The starting design is a 114-residue nanobody that sits across the strands and a neighboring helix of its target, the toxin HicA from the Parcubacteria group.

Target sequence: MPKQKPLSGKEVIKIFESHGFQIKRSVGSHVRLTLFQDGNSYHITIPLHDELKKGTLHSIIKDFELSFGKEETNKWFFN

Starting nanobody: QVQLVESGGGLVQVGGSLRLSCVVSGSFSDLAVMGWYRQAPGKRREMVADISYDGDTDYAGSVKGRFTISRDNAKKTSYLQMNNVKPEDTGVYYCRLESMRLYWGQGTQVTVSS

A model of the two together, with the target as the first chain:
Amino acid sequence: MPKQKPLSGKEVIKIFESHGFQIKRSVGSHVRLTLFQDGNSYHITIPLHDELKKGTLHSIIKDFELSFGKEETNKWFFN
Amino acid sequence: QVQLVESGGGLVQVGGSLRLSCVVSGSFSDLAVMGWYRQAPGKRREMVADISYDGDTDYAGSVKGRFTISRDNAKKTSYLQMNNVKPEDTGVYYCRLESMRLYWGQGTQVTVSS
């Protein structure tokens, strides 16, 4: 089984930005990202931690996969 | 299919308290943000409060110290405790879920009377 990369909030934000998401605003220790595509908007909130908790990263990966599919998800989030 | 159902709206006297609830059904992101917006007649819908999945909150300046947002993730529910209400708090209150998509409830009326 491939294993999740240990990633920071900043690294995850850059992955989402490279896929068209833009920072909408920061709230506390969280960054809210938005993607506008084909008349739709997509939203995700990423905590700004130096090392994301495993469960939090799992939830982020699940949301990313819904947007970009398994192969792209494996490329960016798994070794 | 995400659905949001507000409850708890109604008539409240100036200086009184009211508690709004929003129950979310359907499948949504573990990272979803729950929030409350309001719209007074003739005005734009404005943010009142929101709360992240892990408890970080944000408030409009006009409600800080008077309103408290909270959530119960097990019940998929957010709450807005409205204390020391003012006439300016009158409006339709909408719950909002930010879960990859934005979802809105149908709204519940809050009327502050003197």

Residues are numbered sequentially along each chain, without an antibody numbering scheme. The binder's CDR1 loop lies against the helix, with Leu31 touching target Ile44, Ser59 and Ile60. Its acidic CDR2 surrounds target His30 and pairs with target Arg25 and Arg32. In CDR3, the backbone of Met100 hydrogen-bonds to that of target His43.

Every structure and binding outcome here is a prediction, with no affinity measurement behind it. Each mutant is made from, and compared with, the best design so far, called the parent sequence.

## D54E+D58Y

Judged against the parent sequence, D54E+D58Y confers diminished predicted binding. Binder Glu54 keeps the hydrogen bond to target His30 and also reaches Pro47 and His49. Binder Tyr58 still touches target Val27 but cannot replace the aspartate's salt bridge to Arg25, and binder Arg96 now sits near the similarly charged target Arg32. The poorer charge pairing may outweigh the new contacts.

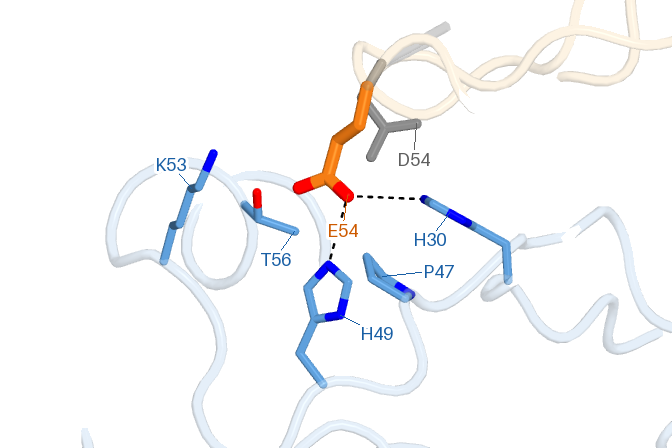
D54E near target His30, Pro47 and His49, with the old side chain in gray, the new one in orange and target residues in blue. Dashes in these pictures mark polar contacts in a single prediction; the text follows the consensus of the predictions, so the two can differ.

## D54W+D56S

D54W+D56S is predicted to destabilize the complex severely. In the parent, both binder aspartates hydrogen-bond to target His30, and Asp56 also bonds to target Ser29. The mutant cannot be placed reliably on the target, so crowding by the bulky tryptophan is only a guess.

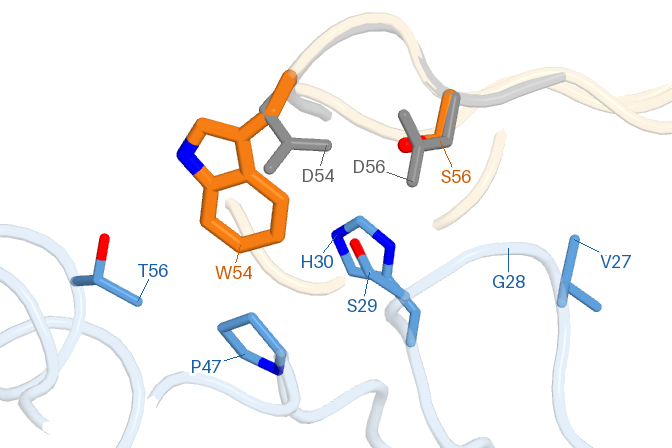
D54W and D56S laid onto the parent's pose, beside target Ser29, His30 and Pro47.

## D30G+L31Y+D58F

In the D30G+L31Y+D58F mutant, the binder's modeled hold on the target is far weaker. No dependable pose emerges, but the parent shows what is at stake: binder Asp30 and Asp58 form salt bridges with target Lys62 and Arg25, respectively, and neither replacement is charged. Tyrosine may also be too large for the leucine's place against target Ile44 and Ile60.

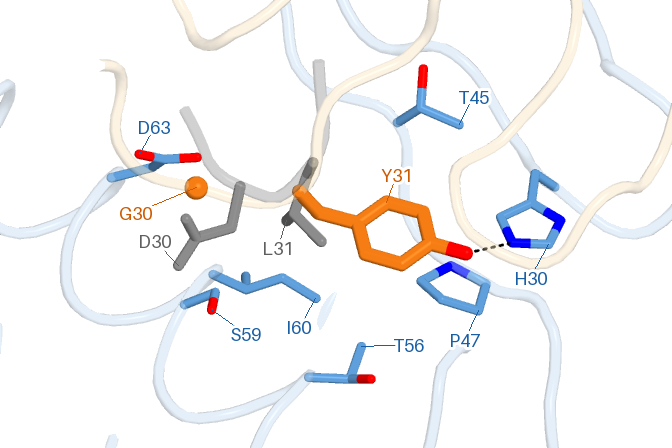
L31Y and D30G near target Thr56, Ser59 and Ile60.

## D56F+L102I

The D56F+L102I mutant is expected to bind more avidly than the parent sequence. Binder Phe56 gives up the aspartate's hydrogen bonds to target Ser29 and His30 but still rests against His30, while binder Ser52 slips away from it. Binder Ile102 touches target His43 as the leucine did.

An aromatic neighbor may suit the histidine ring, and it avoids the cost of stripping water from a carboxylate. Either mutation could be responsible, however, and both carry forward.

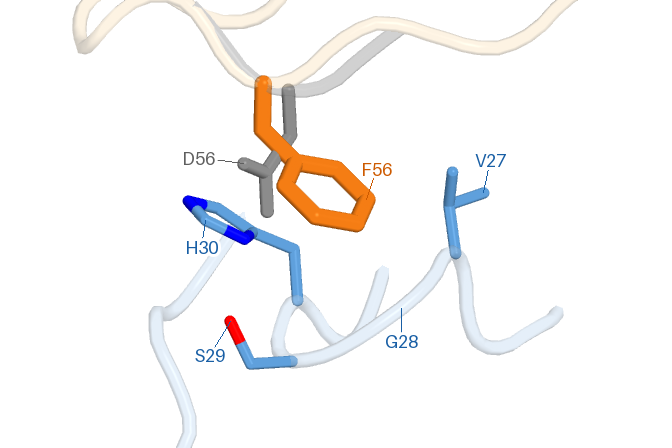
D56F beside target Val27, Ser29 and His30.

## S52T+Y53W

Modeling suggests that, with S52T+Y53W, the binder gains affinity. Both old side chains only grazed the target. Now binder Thr52 presses on target His30, and binder Trp53 covers target Thr45 and Pro47. The added methyl group and broader ring plausibly fill loose space over the strands, although binder Asp30 and Val33 lose packing against target Ser59 and Arg32, respectively. Both mutations join the parent sequence.

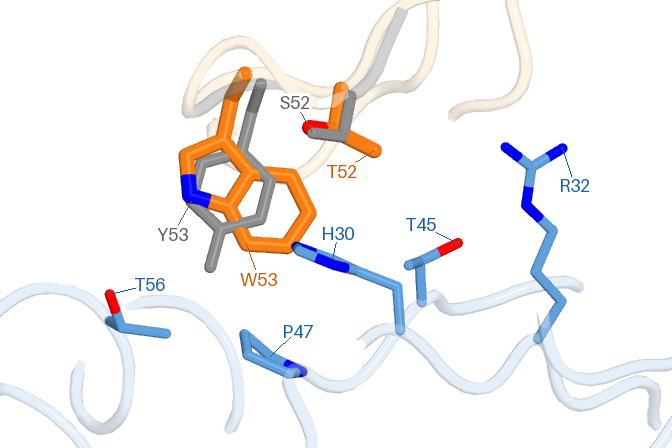
Y53W and S52T near target His30, Thr45 and Pro47.

## S29R+R101E

S29R+R101E is a large loss for predicted binding. Binder Arg29 replaces the serine's hydrogen bond to target Asp63 with a salt bridge and reaches the backbone of target His43. But binder Glu101 abandons the arginine's contacts with target Asn40 and Tyr42, binder Leu31 comes off target Ile44, and binder Arg96 approaches target Arg32. The new salt bridge apparently cannot pay for these changes.

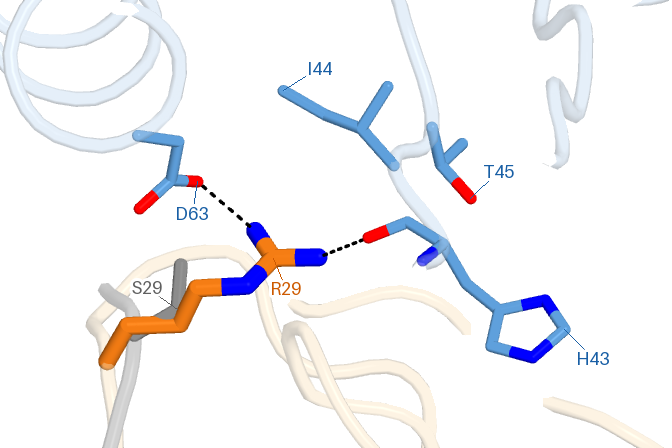
S29R among target His43, Ile44 and Asp63.

## T52E+M100G

Compared with the parent sequence, T52E+M100G confers greatly diminished binding in the prediction. There is no trustworthy structure to inspect. Glutamate puts a long, charged side chain where binder Thr52 fitted against target His30. Glycine removes the packing of binder Met100 against target Asp63 and may loosen the backbone that pairs with target His43.

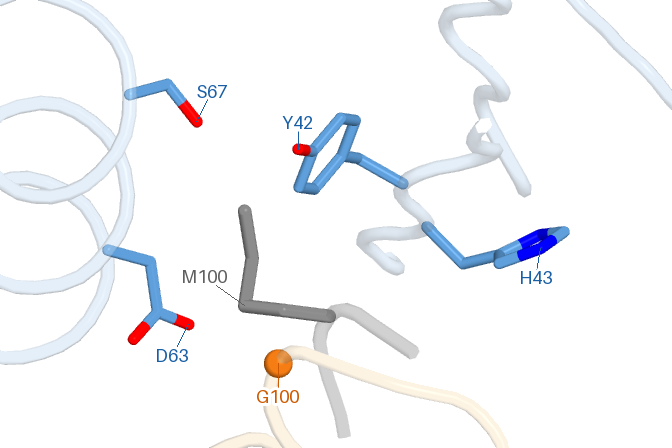
M100G laid onto the parent's pose, near target Tyr42, His43 and Asp63.

## L31Y+V33D+I102S

The computed outcome of L31Y+V33D+I102S is a strongly destabilized complex. The mutant's position is uncertain, so only the old contacts offer clues. Binder Leu31 nestled against target Ile44 and Ile60, binder Ile102 lay on target His43, and binder Val33 skimmed target Arg32 and Thr45. All the replacements are more polar, which may spoil this nonpolar face of the binder.

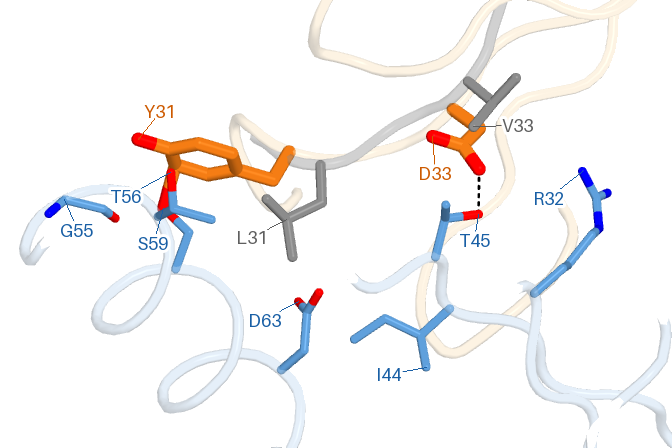
L31Y and V33D near target Arg32, Ile44 and Ser59.

## L31I+M100Y+R101L

With L31I+M100Y+R101L, the binder's predicted hold on the target is stronger. Binder Tyr100 keeps the methionine's backbone bond to target His43 and its contact with Asp63. It also reaches target Phe21, Tyr42, Leu66 and Ser67, hydrogen-bonding to the serine. A ring tipped with a hydroxyl seems well matched to this partly oily, partly polar site.

Binder Ile31 adds target Thr56 to the leucine's contacts, while binder Leu101 keeps target Tyr42 and lets go of Asn40. Binder Ser29 and Asp30 lose their polar links to the helix. Tyr100 is the most visible gain, though its share is not isolated, and all three mutations carry forward.

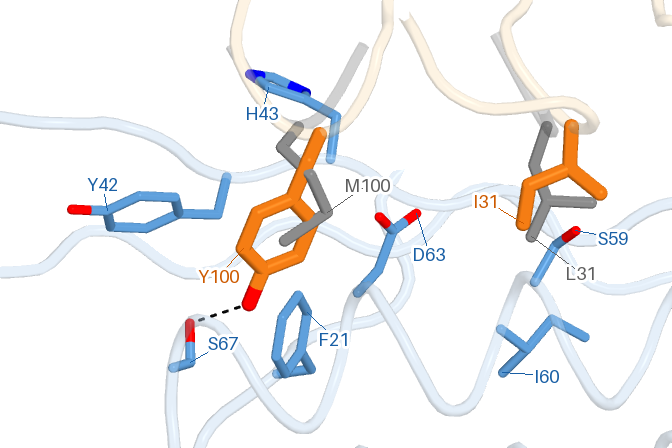
M100Y and L31I with target Phe21, Tyr42, Ile60 and Ser67.

## V33F+D58G

The V33F+D58G mutant is expected to bind far less avidly than the parent sequence. Binder Phe33 reaches target Val27 and Arg32, where valine made little contact. Binder Gly58, however, loses the salt bridge to target Arg25 and most contact with Val27. Target Arg32 gains both a partner in binder Glu98 and a like-charged neighbor in binder Arg96. As with D58Y and D58F, the missing aspartate is a likely contributor.

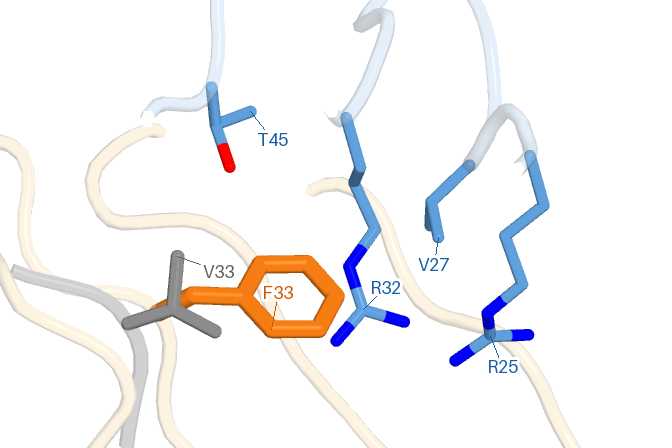
V33F near target Arg25, Val27 and Arg32.

## S29A+E98G

Modeling suggests that, upon S29A+E98G, the binder loses much of its affinity. It also settles into a different pose. Binder Ser29 was only brushing the helix, and alanine makes no lasting contact. Binder Glu98 had leaned on target His43, whereas the glycine ends up loosely near target Asp63 and Leu66. The glutamate may help hold CDR3 in register.

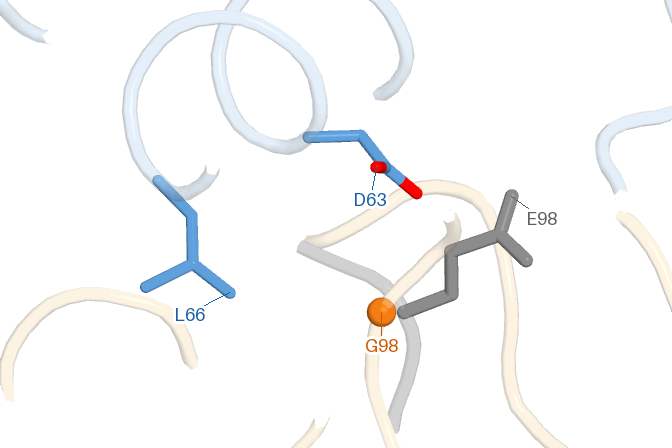
E98G near target Asp63 and Leu66, with the parent binder laid onto the mutant's pose.

## T52D+E98D+L101Y

T52D+E98D+L101Y is a heavy loss for computed binding. Binder Asp52, Asp98 and Tyr101 keep their respective target partners, His30, His43 and Tyr42, and Asp52 even adds a hydrogen bond. Binder Val33 and Trp53 gain packing, while binder Ile31 loses target Thr56. These contacts do not explain so large a drop.

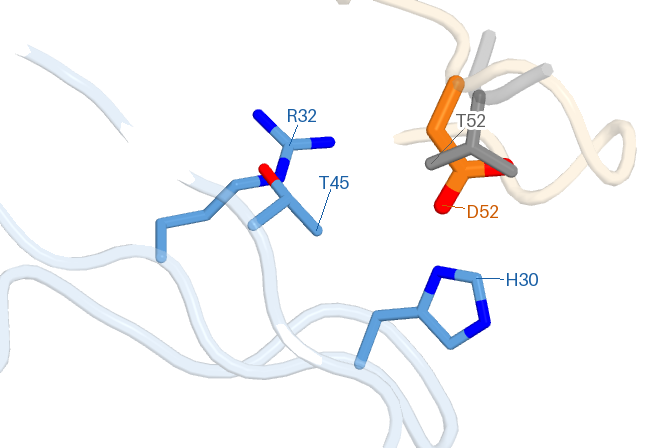
T52D beside target His30, Arg32 and Thr45.

## S29N+D50Q+Y100T

Judged against the parent sequence, S29N+D50Q+Y100T confers weaker predicted binding. Binder Gln50 trades salt bridges with target Arg25 and Arg32 for a hydrogen bond to Arg32 and contact with Val27, and binder Asp58 loses its bridge too. Binder Thr100 keeps the backbone bond but falls short of target Phe21, Leu66 and Ser67. New hydrogen bonds to the helix, including those from binder Asn29 to target Ser59 and Asp63, seem not to compensate.

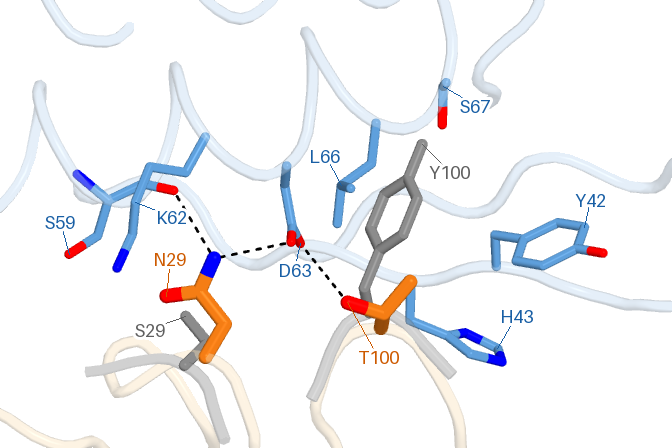
Y100T and S29N near target Tyr42, Ser59, Asp63 and Ser67.

## D30L+I31E+L101T

D30L+I31E+L101T greatly destabilizes the modeled complex. No convincing binding mode is found. Binder Asp30 was hardly engaged, so suspicion falls more on Glu31, which would bring a charge against target Ile44 and Ile60. Binder Thr101 also offers target Tyr42 less nonpolar surface than leucine did.

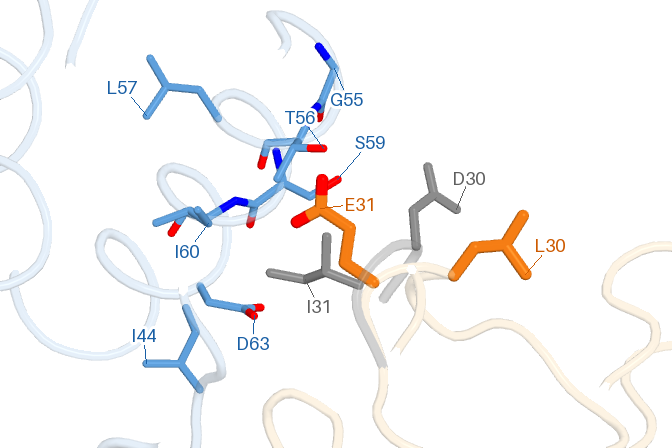
I31E and D30L laid onto the parent's pose, near target Ile44, Ser59 and Ile60.

## T52V+W53F+L101F

In the T52V+W53F+L101F mutant, the binder's predicted grip is much weaker. Binder Val52 and Phe101 still meet target His30 and Tyr42, respectively. Binder Phe53 keeps target Pro47 but exchanges Thr45 for Thr56. Meanwhile, binder Ile31 loses target Thr56 and binder Tyr100 loses target Phe21. Modest changes of shape may disturb packing elsewhere, though the contacts only partly account for the size of the loss.

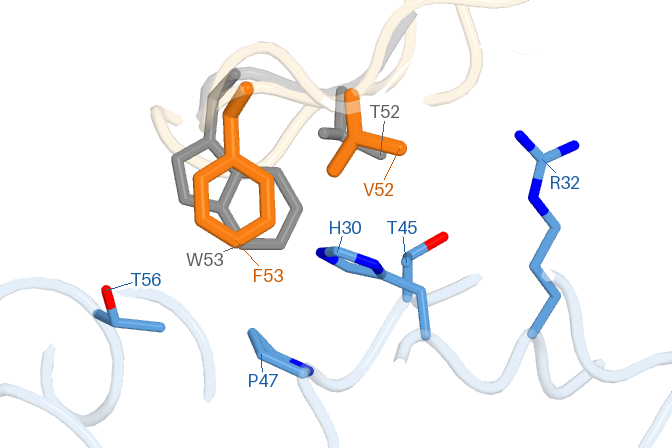
W53F and T52V near target His30, Thr45, Pro47 and Thr56.

## S29R+D54G

The S29R+D54G mutant is predicted to bind far less avidly than the parent sequence. Binder Arg29 again forms a salt bridge with target Asp63, and binder residue 31 again comes off target Ile44, suggesting that the arginine displaces CDR1. Binder Gly54 loses the aspartate's hydrogen bond to target His30, and binder Tyr100 packs less closely with target Ser67. A new bridge from binder Glu98 to target Arg32 does not rescue the mutant.

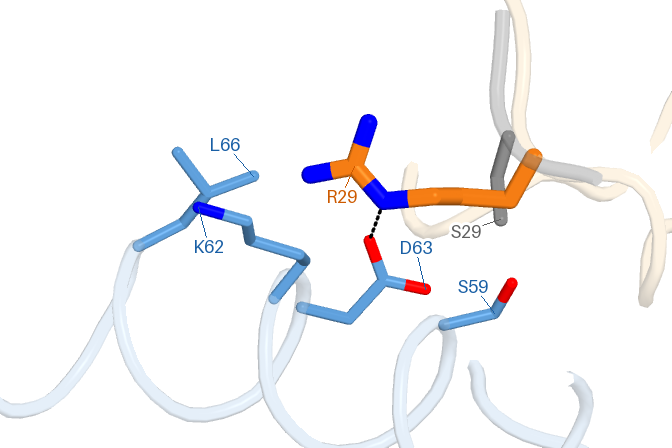
S29R beside target Ser59, Lys62, Asp63 and Leu66.

## What HicA wants from a binder

The best design combines D56F+L102I, S52T+Y53W and L31I+M100Y+R101L. It is predicted to bind far better than the start, with a confidently modeled interface.

Its sequence: QVQLVESGGGLVQVGGSLRLSCVVSGSFSDIAVMGWYRQAPGKRREMVADITWDGFTDYAGSVKGRFTISRDNAKKTSYLQMNNVKPEDTGVYYCRLESYLIYWGQGTQVTVSS

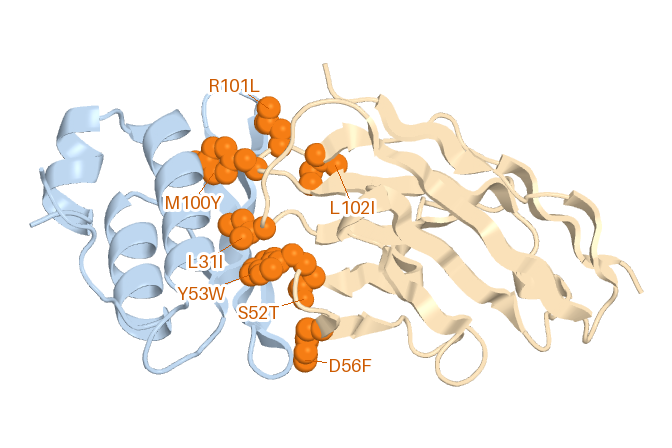
The whole final complex, with the target in pale blue, the binder in pale orange and side chains that differ from the start as orange spheres.

Because the mutations always come in groups, preferences at single positions are inferences. Along the target's helix, the predictions favor close packing: an aliphatic side chain at binder position 31 against target Ile44 and Ile60, and a tyrosine at binder position 100 that reaches target Phe21, Leu66 and Ser67 while its backbone pairs with His43. Beside it, binder Glu98, Leu101 and Ile102 cover target Tyr42 and His43.

Over the strands, they favor aspartates at binder positions 50 and 58, facing the positive patch of target Arg25 and Arg32. Target His30 suits a mixed surround of compact Thr52, hydrogen-bonding Asp54 and aromatic Phe56 from the binder, whose broad Trp53 spans target Thr45 and Pro47.

The predictions disfavor mutants that neutralize binder Asp50 or Asp58, put tyrosine or a negative charge at position 31, place arginine at 29, or swap contacting side chains for glycine. They give little reward for an extra salt bridge or hydrogen bond when the existing packing suffers.